The target is a DJ-1 family protein from the Terrabacteria group.

Target sequence: MEASIFLADGVEECEALLVVDLCRRAGIEIQTVAVNDRSGEAARTIHSSHKVSIICDTHLDDYQTAGEKILVVPGGLPGVNNLKANQKLSEILKAQGASAGRLAAVCAGPTVLGNLGLLDGKRATVFPGFDDGLGAAKYEDVPTVVDGQVITGRALGAGIEFALQIVTALRDKETAAKVAKQIVYPAIG

Starting binder sequence: GFSMKKEFPLFLAFTTAIKEGDVEGAEESAKALLDYLESFGNPIFDDDIDYVKDQLEAFREEVAANQ

The predicted pose of the binder on its target:
């Protein structure tokens, strides 16, 4: 498994699914991980901020750290708040930050990383007005920022660009350009 | 202005009250959270406000069904 993306109730469904879609087009192995306290069959189903039910590939209780190249935190303020409340996820994200692996977050999602100190001293973006949640990050109001192991995206409007930065990081710019062409997205903007 | 550090504890109080079936706690925390989000008069919070209202209404219906 190359990438994992963490979905809680209240997630911004399009931010999460754009990453999944574009990564899979690039041949990147990515799984969706349900983050909640439910058990049994229902545990893999999350309910997005716009009332979309998504059956995730796995649940956080079954999640095994396998040296993923990247861990991804989608936005949606209720979703982000539910992610922040999960101690196991916090430990997983901190372990990734201490490793050679990458972290990516979009919209309100960068505040999950900021809350853990994982953006301290790094350039980062976030949903406008949420920059107090970045800790000691160097805030920039731009669509995407790549600074070392961290990739951040501003909002849903930057969702495709954010996903293409992940593809670039795990493959290369040529692969990201092929995906952009495949989805009829302007290569330069 | 808006602060994630103020918003998160209000949200956590609300979701904890719902999980525990604490009717008074859920009503009080929802009011505090909604008052905070609505105080800015900013449309960027509209979906978040609706989410809280929807969760509270679903909780009220669950409580009523179990009476």
């Amino acid at each position: 498994m190359e990438a994992s993306i963490f979905l809680a109730d209240g997630v911004e469904e399009c931010e999460a699914l754009l990453v999944v879609d574009l990564c899979r087009r690039a041949g990147i192995e990515i799984q969706t991980v349900a983050v909640n306290d439910r058990s049994g069959e229902a545990a893999r189903t999350i309910h997005s901020s716009h009332k979309v039910s998504i059956i995730c590939d796995t649940h956080l209780d079954d999640y095994q750290t396998a040296g993923e190249k990247i861990l991804v935190v989608p936005g949606g303020l209720p979703g982000v708040n539910n992610l922040k409340a999960n101690q196991k996820l916090s430990e997983i994200l901190k372990a990734q930050g201490a490793s050679a692996g990458r972290l990516a977050a979009v919209c309100a999602g960068p505040t999950v990383l900021g809350n853990l100190g994982l953006l301290d001293g790094k350039r980062a973006t976030v949903f406008p007005g949420f920059d107090d949640g970045l800790g000691a990050a160097k805030y920039e109001d731009v669509p995407t920022v790549v600074d070392g192991q961290v990739i951040t995206g501003r909002a849903l409007g930057a969702g495709i660009e954010f996903a293409l930065q992940i593809v670039t990081a795990l493959r290369d710019k040529e692969t990201a350009a092929k995906v952009a062409k495949q989805i009829v997205y302007p290569a330069i903007g | 202005g808006f602060s994630m550090k103020k918003e998160f504890p209000l949200f956590l109080a609300f979701t904890t009250a719902i999980k525990e079936g604490d009717v008074e706690g859920a009503e009080e925390s929802a009011k505090a959270l909604l008052d905070y989000l609505e105080s800015f008069g900013n449309p960027i919070f509209d979906d978040d406000i609706d989410y809280v209202k929807d969760q509270l209404e679903a909780f009220r219906e669950e409580v009523a069904a179990n009476q």

All structures and binding effects described here are computational predictions, not experimental measurements.

Problem: F8, in the binder's first helix, rests against the target's N81, K84 and A85. A colleague expects F8M to bind more poorly than the starting design. Do you agree?

Solution: Yes, predicted binding is weaker. Methionine keeps N81 and K84 but misses A85, probably because a flexible chain covers this helical surface less well than a ring. F8 stays.

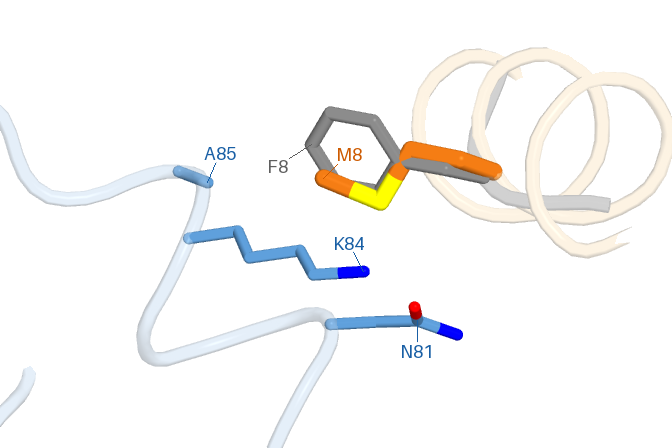
F8M beside the target's N81, K84 and A85, with the old side chain gray, the new one orange and target residues blue. These views use one predicted model apiece and draw its polar contacts as dashes; the description keeps to bonds found in a majority of the models.

Problem: Y51, in the binder's third helix, packs against the target's G10 and P78. Does Y51E improve the modelled fit?

Solution: No, predicted binding is far worse. The mutant cannot be placed reliably, so its contacts are unknown. A charged carboxylate is probably a poor partner for glycine and proline.

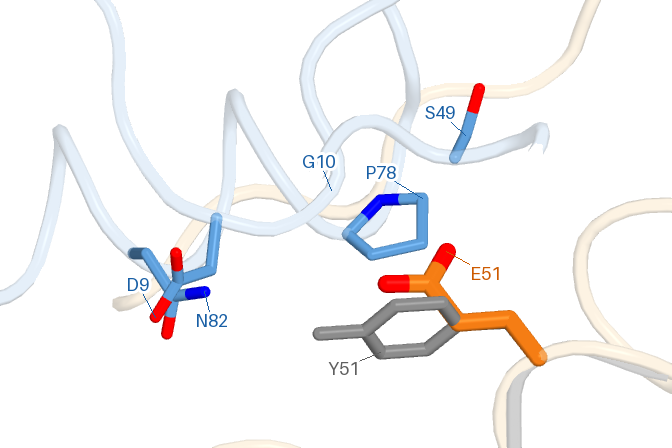
Y51E laid onto the earlier design's pose, with the target's D9, G10, S49, P78 and N82.

Problem: The binder's D48, also in the third helix, touches the target's L77. Predict which way D48Y shifts affinity.

Solution: Neither way; predicted affinity is about the same. Tyrosine keeps L77, reaches P78 and hydrogen-bonds to N81, while the binder's M4 loses the target's G133. The added contacts bring no clear benefit, and D48 stays.

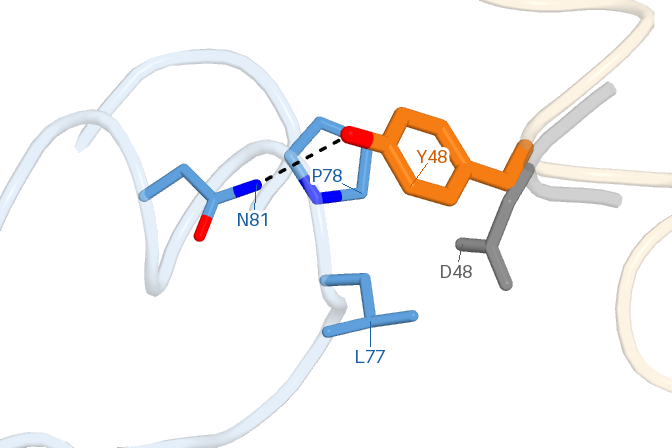
D48Y with the target's L77, P78 and N81.

Problem: Y51L replaces the binder's ring on the target's G10 and P78 with a branched chain. Does it help or harm predicted binding?

Solution: It harms. Leucine holds P78 but not G10, and the binder's F11 slips off P78. Extra packing from the binder's F45 and D48 does not compensate, suggesting that this site needs the ring's reach.

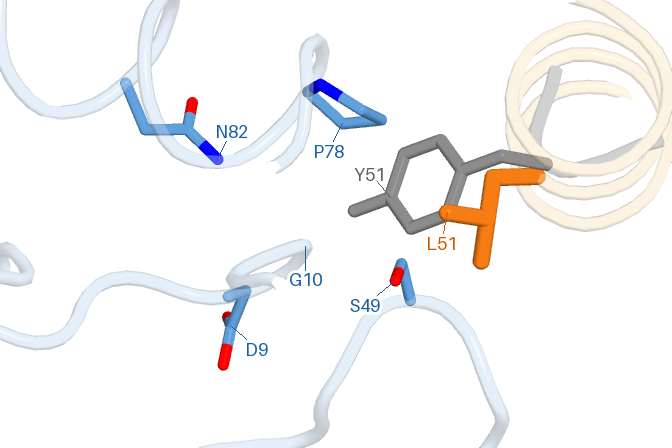
Y51L with the target's D9, G10, S49, P78 and N82.

Problem: The binder's F11, in the first helix, lies on the target's P78, N81 and N82. Is F11S a weaker binder than the best design so far, as a colleague suspects?

Solution: Yes, it is predicted to be much weaker, and no dependable binding position emerges. Serine is presumably too small to cover the proline and the neighbouring amides.

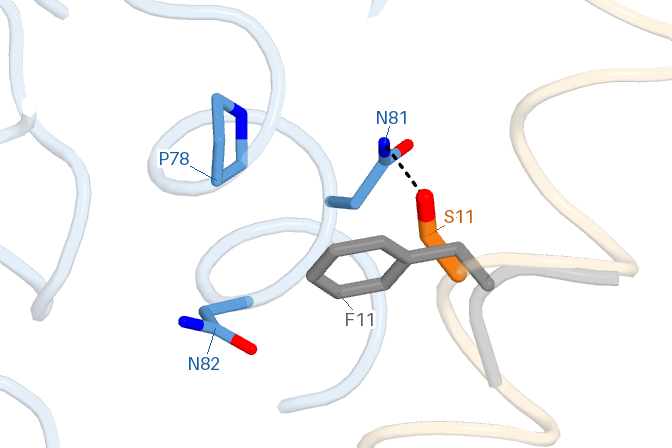
F11S with the target's P78, N81 and N82.

Problem: F8A shortens the binder side chain that spans the target's N81, K84 and A85. Does complementarity improve?

Solution: No, computed binding falls sharply. Alanine only grazes N81, probably leaving most of the patch uncovered.

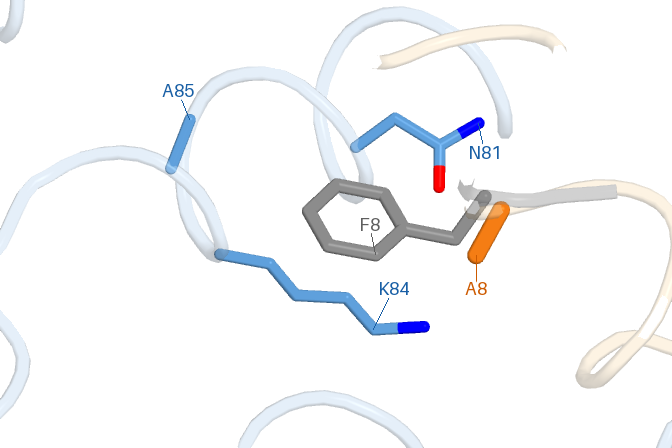
F8A with the target's N81, K84 and A85.

Problem: F8Y adds a hydroxyl to the same binder ring, over the target's N81, K84 and A85. Which way does affinity move?

Solution: Predicted affinity holds roughly level. Tyrosine packs against N81 and K84 and hydrogen-bonds to the backbone of A85, so either ring seems to serve. F8 is retained.

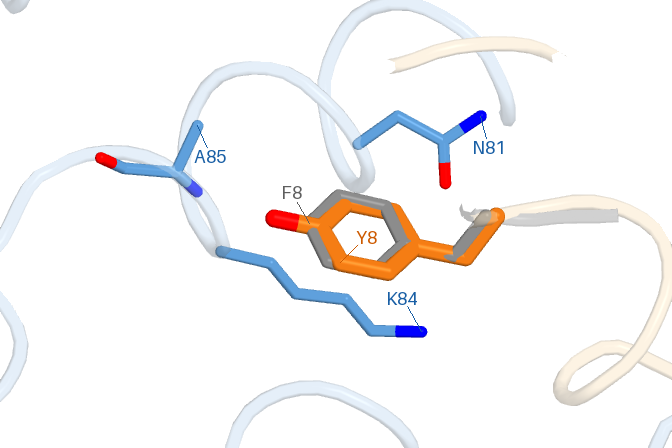
F8Y with the target's N81, K84 and A85.

Problem: K19, in the binder's first helix, forms a salt bridge with the target's D37. Does K19I help or harm?

Solution: It harms predicted binding greatly. Isoleucine has no charge to offer D37 and makes no lasting contact with the target. The lost ion pair is the likely cause.

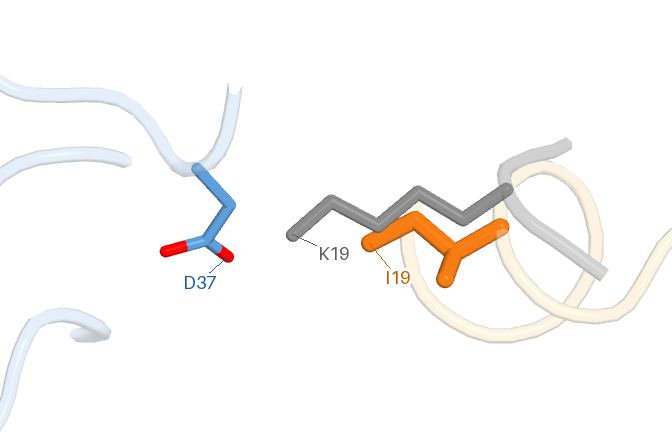
K19I with the target's D37.

Problem: D48V changes the binder aspartate lying against the target's L77. A colleague thinks it binds more poorly than the best design so far. Is that so?

Solution: No, it is predicted to bind more strongly, and D48V is carried forward. Valine packs on L77 and P78, while the binder's Y51 gains a hydrogen bond to the target's N82 and M4 gains packing on the target's D132. Tyrosine also reached P78 without benefit, so a compact nonpolar shape may be what matters.

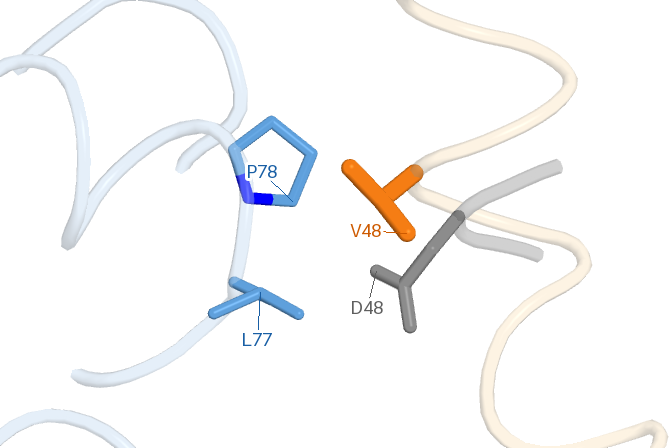
D48V with the target's L77 and P78.

Problem: In the D48V binder, F8 still covers the target's N81, K84 and A85. Does F8D make a better match?

Solution: No, predicted binding worsens. Aspartate touches K84 and forms a salt bridge with it but gives up N81 and A85. The charge pair apparently cannot replace the ring's broad packing.

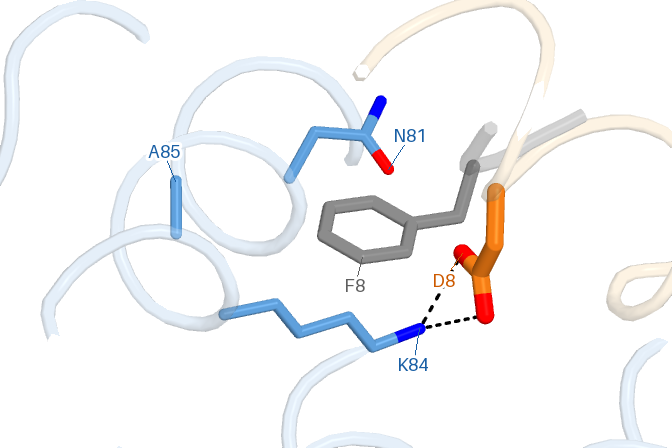
F8D with the target's N81, K84 and A85.

Problem: F11L puts leucine where the binder's ring meets the target's P78, N81 and N82. Predict the shift in affinity.

Solution: Downward, and steeply, in the prediction. Leucine reaches only N81, and the binder's Y51 loses the target's G10. Together with F11S, this suggests a need for a broad ring that nonpolar character alone cannot meet.

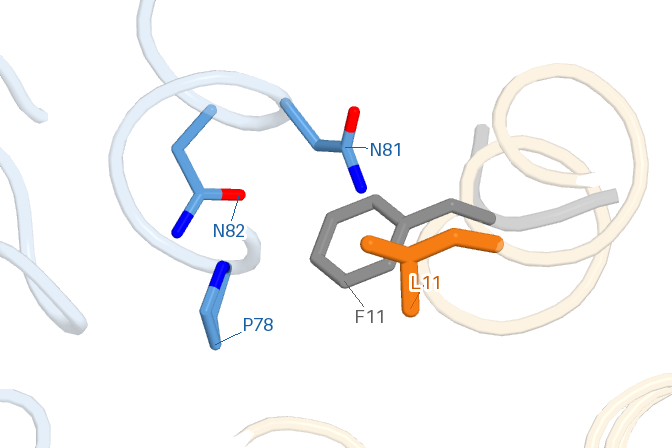
F11L with the target's P78, N81 and N82.

Problem: M4, in the binder's first helix, nestles among the target's L77, T111, F130, D132 and G133, with a backbone hydrogen bond to D132. Is M4F helpful or harmful?

Solution: Neither, really; computed binding is comparable. Phenylalanine keeps the hydrogen bond and all the packing except that on D132. The pocket seems to accept either large nonpolar side chain, and M4 stays.

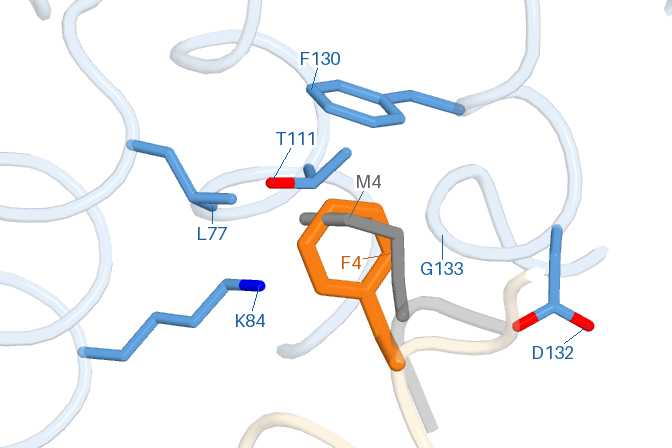
M4F with the target's L77, K84, T111, F130, D132 and G133.

Problem: F8K replaces the binder's ring on the target's N81, K84 and A85 with a long, basic chain. Is a colleague justified in expecting weaker binding?

Solution: Yes, predicted binding is far weaker. Lysine hydrogen-bonds to the target's N115 but, of the original patch, touches only K84. Lost coverage is a likely cause, perhaps compounded by like charges meeting.

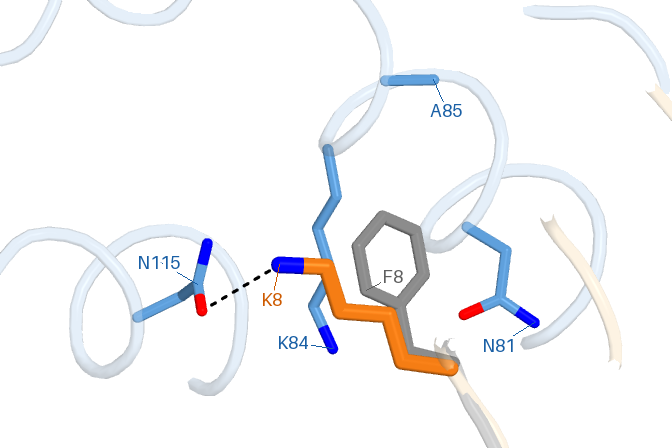
F8K with the target's N81, K84, A85 and N115.

Problem: Does F8L improve the binder's fit where phenylalanine meets the target's N81, K84 and A85?

Solution: No, modelled binding declines. Leucine packs against N81 and K84 but falls short of A85, again pointing to the value of a ring.

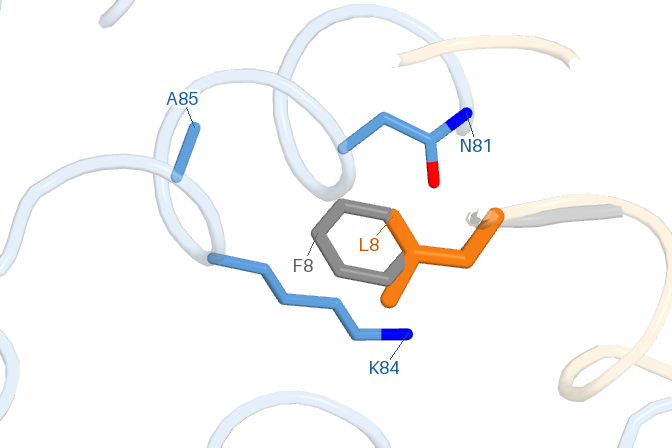
F8L with the target's N81, K84 and A85.

Problem: E7, in the binder's first helix, leans on the target's L77 and hydrogen-bonds to its N81. In which direction does E7F move affinity?

Solution: Predicted affinity drops a long way. Phenylalanine touches both residues but cannot make the hydrogen bond. Glutamate probably suits this spot because its carbon stem meets the leucine while its tip pairs with the amide.

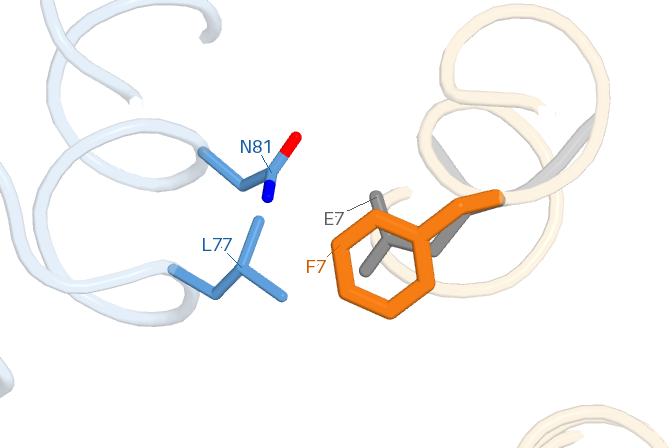
E7F with the target's L77 and N81.

Problem: F8M is now made in the D48V binder, again replacing the ring on the target's N81, K84 and A85. Does it help or harm here?

Solution: It harms, with a large predicted loss. Methionine now touches only K84, and the binder's M4 loses packing on the target's D132. Poorer coverage may explain why the penalty exceeds the earlier one.

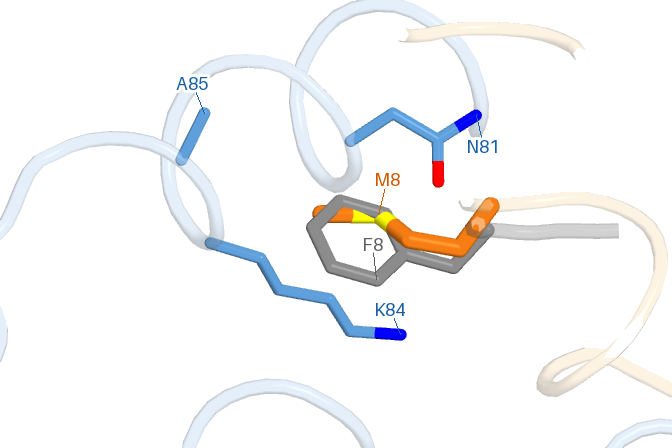
F8M in the D48V binder, with the target's N81, K84 and A85.

Problem: M4D changes the binder methionine lodged among the target's L77, T111, F130, D132 and G133. A colleague expects it to trail the best design so far. What is your view?

Solution: The prediction agrees that binding weakens. Aspartate merely brushes D132, and the binder's F45 loses the target's F130. A short acid probably leaves the pocket empty while placing negative charge near D132.

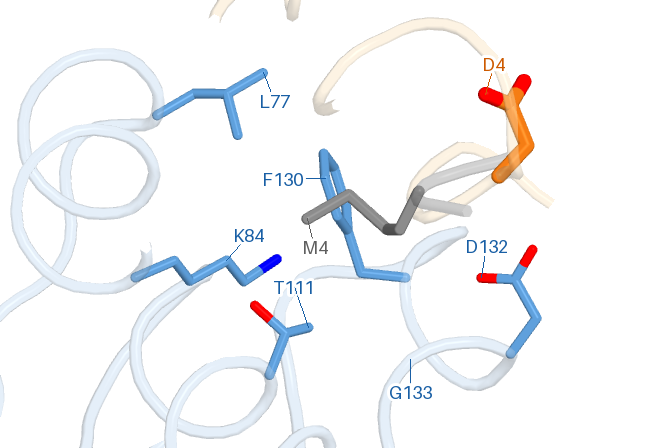
M4D with the target's L77, K84, T111, F130, D132 and G133.

Problem: P9, in the binder's first helix, has no persistent contact with the target. Does P9A improve the interface?

Solution: Yes, predicted binding improves, and P9A is kept. The contacts do not explain why: alanine also stays clear of the target, and the binder loses S3's hydrogen bond to the target's D132 and M4's packing on its L77. Alanine may steady the helix carrying E7, F8 and F11, since proline lacks the backbone NH that helical hydrogen bonding needs.

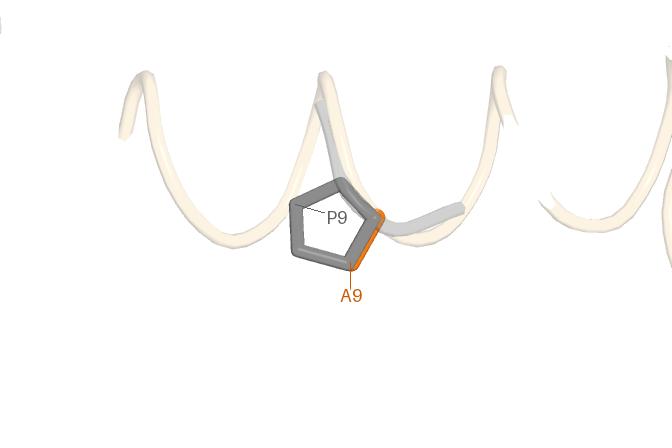
P9A, with no target residue near enough to be drawn.

The best design overall is P9A/D48V, with a confidently modelled interface and much better predicted binding than the start.

Final binder sequence: GFSMKKEFALFLAFTTAIKEGDVEGAEESAKALLDYLESFGNPIFDDVIDYVKDQLEAFREEVAANQ

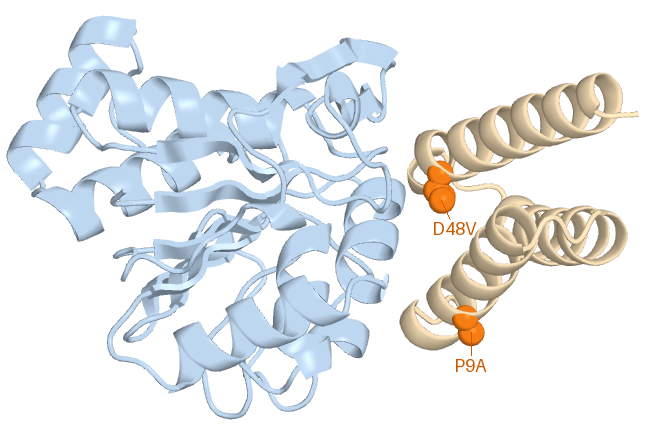
The final complex, with the target pale blue, the binder pale orange and the side chains that differ from the start as orange spheres.

For this target, the predictions favor aromatic rings at binder positions 8, 11 and 51: phenylalanine or tyrosine at 8 over the target's N81, K84 and A85, phenylalanine at 11 over its P78, N81 and N82, and tyrosine at 51 by its G10 and P78. They favor methionine or phenylalanine at binder position 4, in the pocket by the target's T111 and F130, compact valine at 48 against the target's L77 and P78, and helix-friendly alanine at 9.

The binder's E7 and K19 are best kept for their polar links to the target's N81 and D37. The binder's F2, I44 and F45 around the target's F127 and F130, D47 at its H50, and D54 at its K51 also form part of the modelled interface, but were never varied. The predictions argue against replacing the rings at 8, 11 and 51 with small, aliphatic or charged side chains, putting an acid at position 4, or trading the polar links at 7 and 19 for nonpolar bulk.